Student: The target is a helix-turn-helix transcriptional regulator from Alphaproteobacteria: MVNQDDDLLRRNKKMPHPTDVHVGHRLREVRIMRGLTQTQLGERLGISFQQVQKYEKGTNRIGSSRLWDMCGILDVPVSFFFEGLGDEKADDEKISRRALQLAKELDRIADDDVKTNFLQLLKVYNTN

The starting binder is a nanobody: EVQLVESGGRLVRTGGSLRLSCAASGFTFSDYYMGWFRQAPGKEREVVAAISGRGGLTWHADSVKGRFTISRDNAKNTVYLQMNSLKPEDTAVYYCAAIGASEADGGGYKYWGQGTQVTVSS

Structure prediction before any mutation:
Amino acid sequence: MVNQDDDLLRRNKKMPHPTDVHVGHRLREVRIMRGLTQTQLGERLGISFQQVQKYEKGTNRIGSSRLWDMCGILDVPVSFFFEGLGDEKADDEKISRRALQLAKELDRIADDDVKTNFLQLLKVYNTN
Amino acid sequence: EVQLVESGGRLVRTGGSLRLSCAASGFTFSDYYMGWFRQAPGKEREVVAAISGRGGLTWHADSVKGRFTISRDNAKNTVYLQMNSLKPEDTAVYYCAAIGASEADGGGYKYWGQGTQVTVSS
Repeated sequence: MVNQDDDLLRRNKKMPHPTDVHVGHRLREVRIMRGLTQTQLGERLGISFQQVQKYEKGTNRIGSSRLWDMCGILDVPVSFFFEGLGDEKADDEKISRRALQLAKELDRIADDDVKTNFLQLLKVYNTN
Repeated sequence: EVQLVESGGRLVRTGGSLRLSCAASGFTFSDYYMGWFRQAPGKEREVVAAISGRGGLTWHADSVKGRFTISRDNAKNTVYLQMNSLKPEDTAVYYCAAIGASEADGGGYKYWGQGTQVTVSS
């Protein structure tokens, strides 16, 4: 049984680094907040919108000089791009602690019929 | 079908205050970035303020910082712009706009209201 080690290594080498993904998400966020399209940001940086897309997805690493230019254009400190790194994202899409605790308690219910009935009750309250 | 409807624009004197509202429907409101834009006669449309879907991140243009405040009420599907210390240069049509947090793929804000006129007199 022969694995294609070169293919696996190439796939692993092409995986985005988590830091580059984080910085890319922060770039996308501030771009949206400034009302800029990827094309408009690219024009200010002197690059294509496709390069901006790759930066935002973290599939193309932002060099330090390019990051400095972004800070000037977007009027944010360099630290903005690294806030929340290593922790949960600092955004408002994060599920609350109370909602997470509720989900954990629901998962502990062993009887599937009881669990289903509770979910139906929640739906009734949510529609009213 | 997405709808954004602005209201609250009117004539006010310099130094006055005004609150704009934008009622949204047709999408999951808390998943969308909301923005206020304005366009004065003969000028390009410019972003004034923006707010993330759950309201944790806000931004205001330097020309309005300290005077204008964006906010949202996700229970009412409404975004607001509180405008204080108004100046004649704030005279413009103000637009509410939305873009999905999960679909910010290159384009600008996707959904737009029809606008509400704000006029600031001397």

Where do they meet?

Tutor: Mostly along target residues 26 to 38, with Leu74 and Asp75 alongside. Binder Tyr33, Ala50 and Trp59 surround target Met33. From CDR3, Ala104 and Tyr109 lie against target Ile32, while Asp105 forms a salt bridge with target Arg28. Numbering is sequential along each chain, not an antibody scheme. All structures and outcomes here are computed predictions, unconfirmed by experiment.

Student: What does the first trial, G55S in CDR2, do?

Tutor: It ranks higher and becomes the current lead. Gly55 grazes target Asp92, whereas Ser55 grazes Glu29. Elsewhere, binder Val47 meets target Gly35, and binder Asp105 gains a salt bridge to target Lys57. Serine makes so little contact that its benefit may be indirect, perhaps through a less flexible loop.

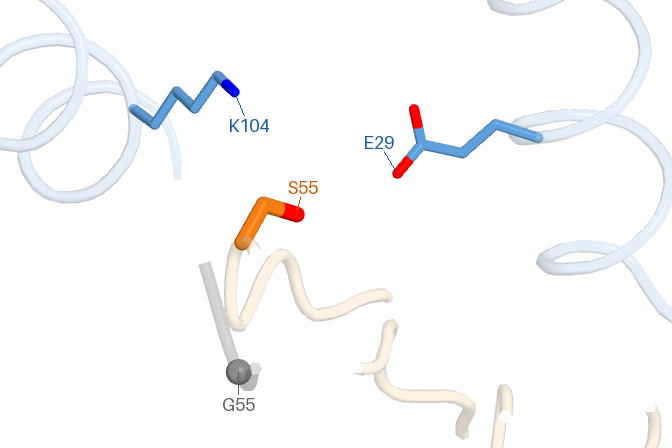
G55S with target Glu29 and Lys104, the old binder overlaid on the new pose (old side chain gray, new orange, target blue). Throughout, dashed lines are the polar contacts of just the one model drawn; the text follows the consensus of the predictions, so the two can differ.

Student: What about S55G together with D105S in CDR3?

Tutor: The pair comes out far behind. Position 55 gives up a light contact with target Glu29, and position 105 loses the charge that pairs with target Arg28 and Lys57. The model cannot place this binder reliably, and this trial alone cannot separate the swaps.

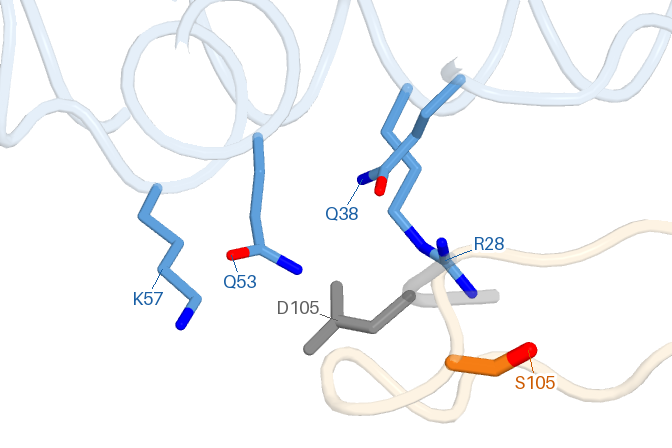
D105S with target Arg28, Gln38, Gln53 and Lys57.

Student: And G108A, in CDR3?

Tutor: It comes out ahead and joins G55S in the current lead. Glycine only brushes target Thr37; alanine brushes Gly35 too. Binder Leu57 now rests on target Arg26 and Glu29, and binder Trp59 hydrogen-bonds to the backbone of target Leu74. Framework contacts with target Gly35 and the bridge to Lys57 disappear, so the gain may reflect a resettling of the interface.

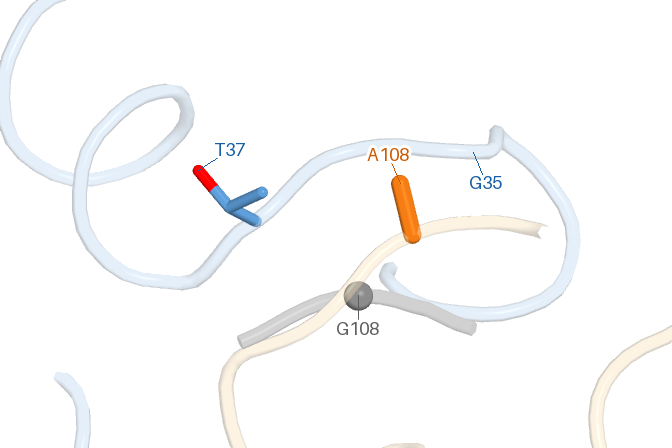
G108A with target Gly35 and Thr37.

Student: How does A104M fare in that loop?

Tutor: It is far less likely to bind, by the model. Ala104 sits against target Ile32, its backbone hydrogen-bonded to target Arg31. With methionine, no dependable arrangement emerges. The longer side chain plausibly lacks room where a methyl group fits.

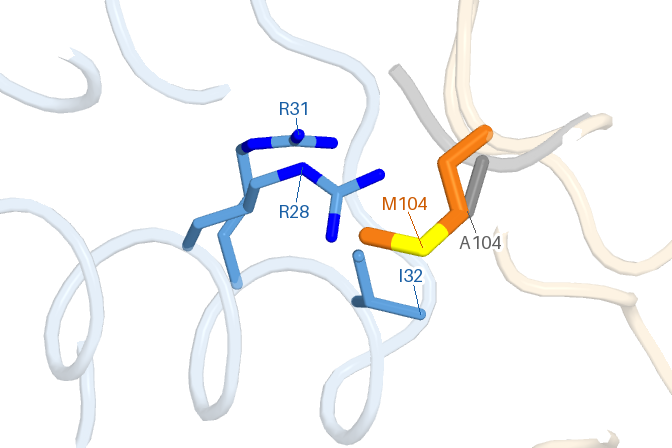
A104M overlaid on the earlier pose, with target Arg28, Arg31 and Ile32.

Student: What happens with G106S plus A108G?

Tutor: This ranks higher, so the current lead now carries Ser55 and Ser106, with glycine back at 108. Gly106 skims target Thr37 and Gln38, Ser106 only Thr37, and position 108 keeps its faint contacts. The backbone of framework Asp62 gains a hydrogen bond to target Asp75. Only Ser106 distinguishes this design from the first trial's, so it appears helpful, though its own contacts don't explain why.

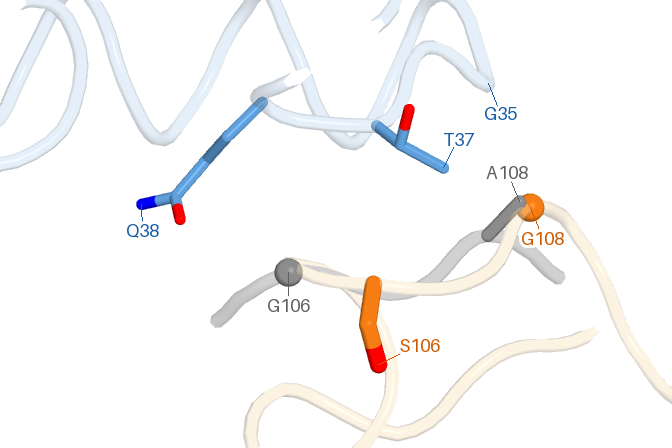
G106S and A108G with target Gly35, Thr37 and Gln38.

Student: What does D105Q do?

Tutor: It ranks far lower. In the current lead, Asp105 forms salt bridges with target Arg28 and Arg31 and lies against Gln38, their backbones hydrogen-bonded. Glutamine hardly reaches these residues. Being neutral, it cannot form salt bridges, which seems to outweigh any relief from repulsion by nearby target Glu56.

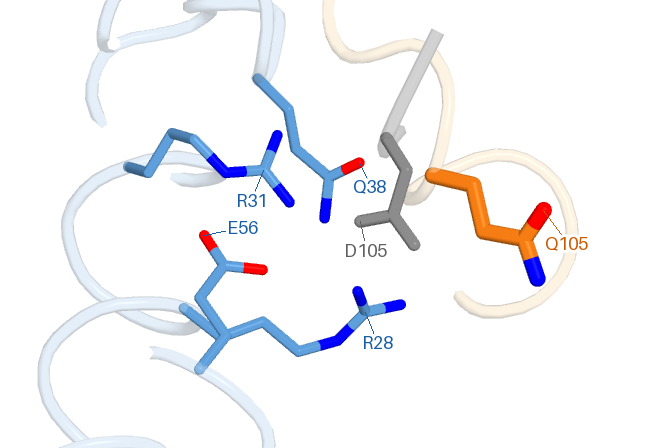
D105Q with target Arg28, Arg31, Gln38 and Glu56.

Student: And an aromatic residue there, D105W?

Tutor: That falls far behind in the prediction. The salt bridges give way to a glancing contact with target Arg31, and the binder shifts. Its Ile99 finds target Ile32, among other new contacts, but Tyr33 and Trp59 lose their hydrogen bonds to target Glu29 and Leu74. Bulk probably compounds the loss of charge.

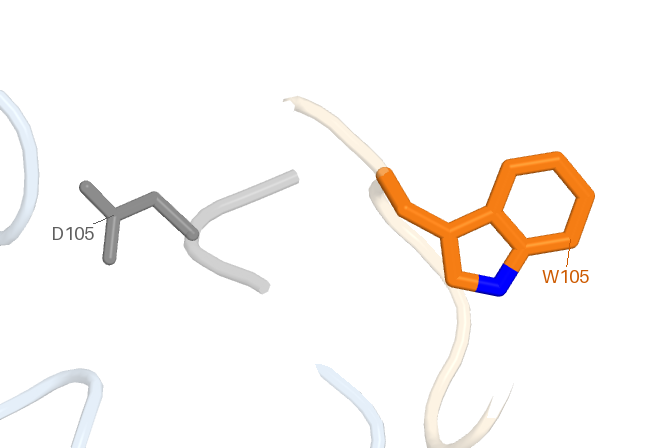
D105W, with the old binder overlaid on the new pose and no target residue close enough to draw.

Student: How about G107N, further along CDR3?

Tutor: It ranks far below the current lead. Both residues merely brush target Thr37, yet the binder moves. Despite new contacts, its Leu57 leaves target Arg26, and Trp59 loses its hydrogen bonds to the backbone of target Leu74 and Asp75. The local contacts don't account for that movement.

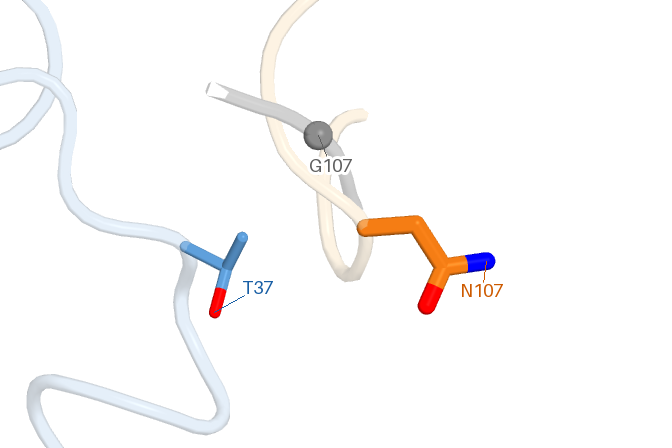
G107N with target Thr37.

Student: What about Y33E in CDR1 with T58L in CDR2?

Tutor: By the model, binding is much less likely, and the binder's placement is uncertain. Tyr33 hydrogen-bonds to target Glu29 and covers Ile32 and Met33, while Thr58 only grazes Met33. Glutamate removes the ring and could repel Glu29, making it the likelier culprit, but neither swap is isolated.

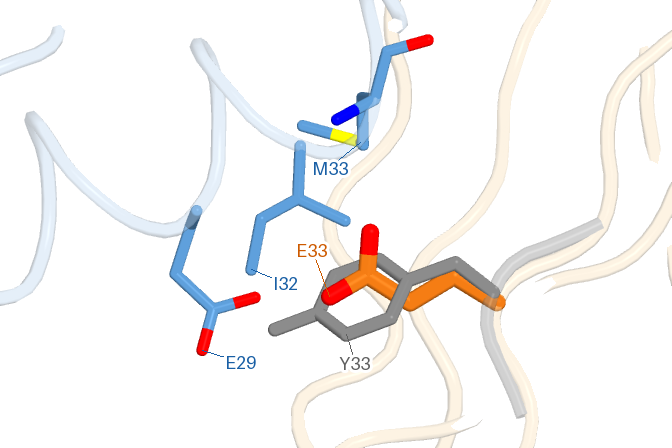
Y33E overlaid on the earlier pose, with target Glu29, Ile32 and Met33.

Student: And I51M with S52W, both in CDR2?

Tutor: Together they rank far lower. Position 51 stays at the fringe of target Met33. Ser52 scarcely contacts target Glu29, whereas Trp52 leans on it and hydrogen-bonds to it, and binder Tyr33 loses its own bond to that glutamate. This may be a poor exchange, although either swap could be responsible.

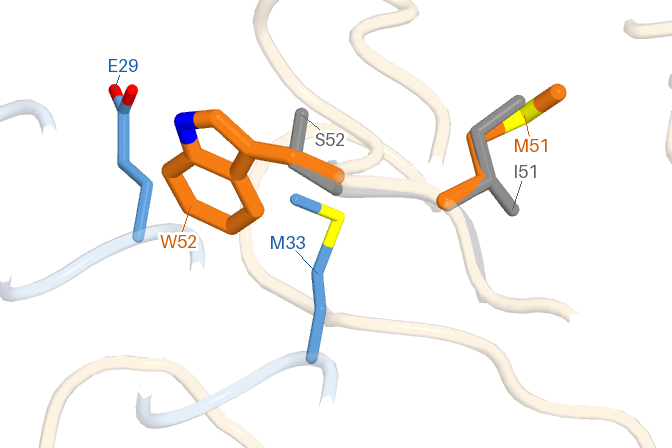
I51M and S52W with target Glu29 and Met33.

Student: What does Y109S do in CDR3?

Tutor: It comes out far behind. Tyr109 lies across target Met33 and Gly35 and hydrogen-bonds to the Met33 backbone. Serine keeps a hydroxyl but presumably lacks the ring's reach and surface, and the model finds no convincing complex.

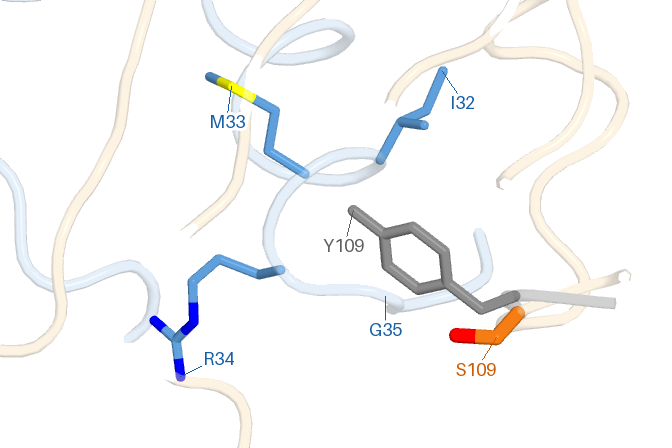
Y109S overlaid on the earlier pose, with target Ile32, Met33, Arg34 and Gly35.

Student: How does D105T compare?

Tutor: It ranks much lower. Threonine's backbone hydrogen-bonds to target Arg31 and Gln38, but aspartate's salt bridges are gone. Similar size apparently cannot stand in for charge.

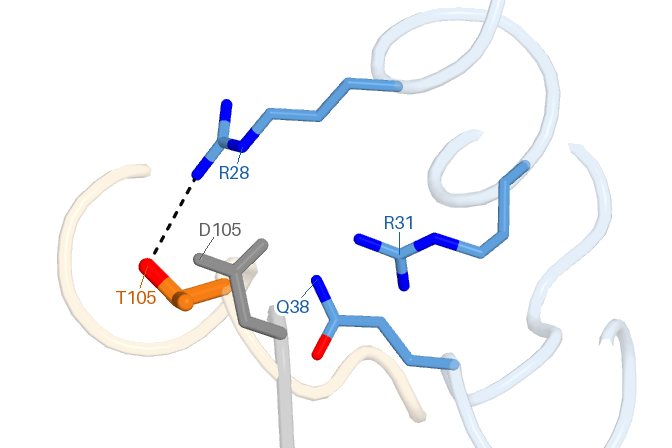
D105T with target Arg28, Arg31 and Gln38, the old binder overlaid on the new pose.

Student: And A101E, also in CDR3?

Tutor: It ranks about level, so the current lead stays. Glutamate keeps alanine's backbone hydrogen bond to target Arg28 and adds packing and a salt bridge there, while binder Ser55 gains a hydrogen bond to target Glu29. The cost of taking a charged group out of water may cancel those gains.

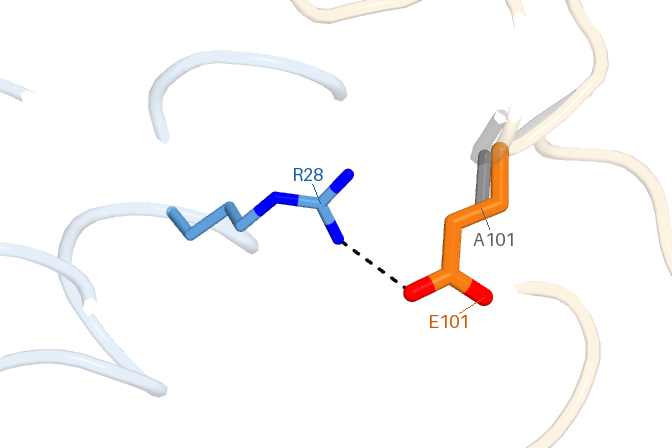
A101E with target Arg28.

Student: What about D105S on its own?

Tutor: The model makes it far less likely to bind. Serine hydrogen-bonds to target Arg28 and keeps the backbone bond with Gln38, but forms no salt bridges. Every replacement tried here removes the negative charge, which suggests that charge is what matters. This swap could also explain the second trial's drop.

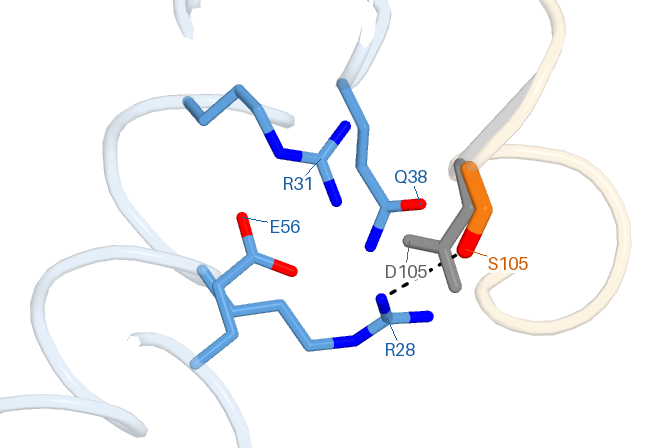
D105S with target Arg28, Arg31, Gln38 and Glu56.

Student: How does G107Y fare?

Tutor: It comes out roughly even and is not carried forward. Like glycine, tyrosine just skims target Thr37. Binder Ser55 gains a hydrogen bond to target Glu29, while binder Asp62 loses its bond to target Asp75. Since tyrosine is tolerated, neither bulk nor a need for glycine explains the asparagine result.

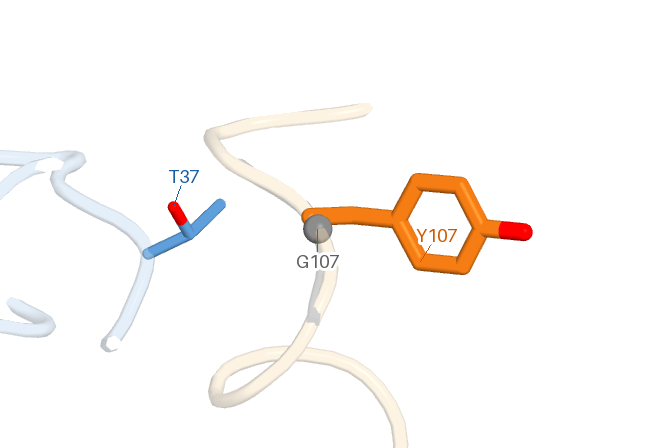
G107Y with target Thr37.

Student: And A104R?

Tutor: It ranks far lower. Alanine's contacts with target Arg31 and Ile32 vanish, and arginine only grazes target Arg28, Gln53 and Lys57. The binder shifts, gaining framework contacts with target Arg34 and Gly35 but pulling its Leu57 off target Arg26 and Glu29. As with methionine, size is the likely problem, perhaps worsened by positive neighbours.

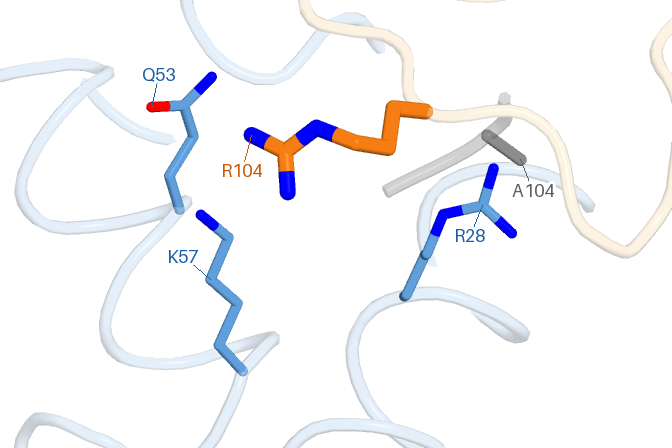
A104R with target Arg28, Gln53 and Lys57, the old binder overlaid on the new pose.

Student: Which design ranks highest overall?

Tutor: The one carrying G55S and G106S, far ahead of the start in the prediction and with a confidently modelled interface: EVQLVESGGRLVRTGGSLRLSCAASGFTFSDYYMGWFRQAPGKEREVVAAISGRSGLTWHADSVKGRFTISRDNAKNTVYLQMNSLKPEDTAVYYCAAIGASEADSGGYKYWGQGTQVTVSS

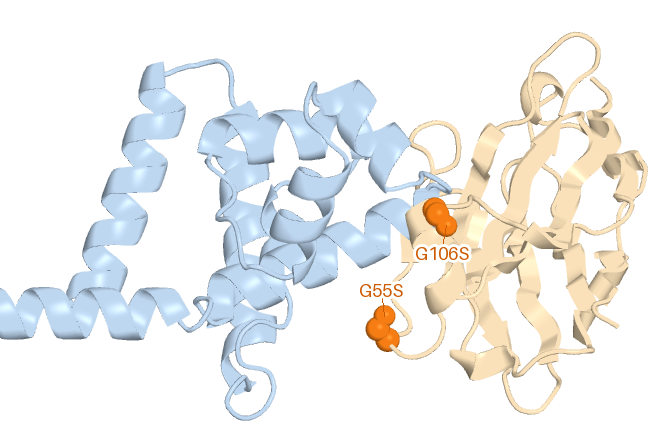
The final complex, with the target pale blue, the binder pale orange and side chains that differ from the start as orange spheres.

Student: So what does this target want from a binder?

Tutor: The predictions favor aspartate at binder position 105, facing target Arg28 and Arg31, beside a small alanine at 104 against target Ile32. They favor aromatic cover around target Met33: binder Tyr109 has the clearest support, Tyr33 is changed only in a pair, and Trp59's role is inferred from contacts alone. Serine is preferred at the peripheral binder positions 55 and 106.

They disfavor a neutral residue at 105, long side chains at 104, serine at 109, asparagine at 107, and the pairs Y33E with T58L and I51M with S52W. Preserving the central contacts appears to count for more than adding new ones.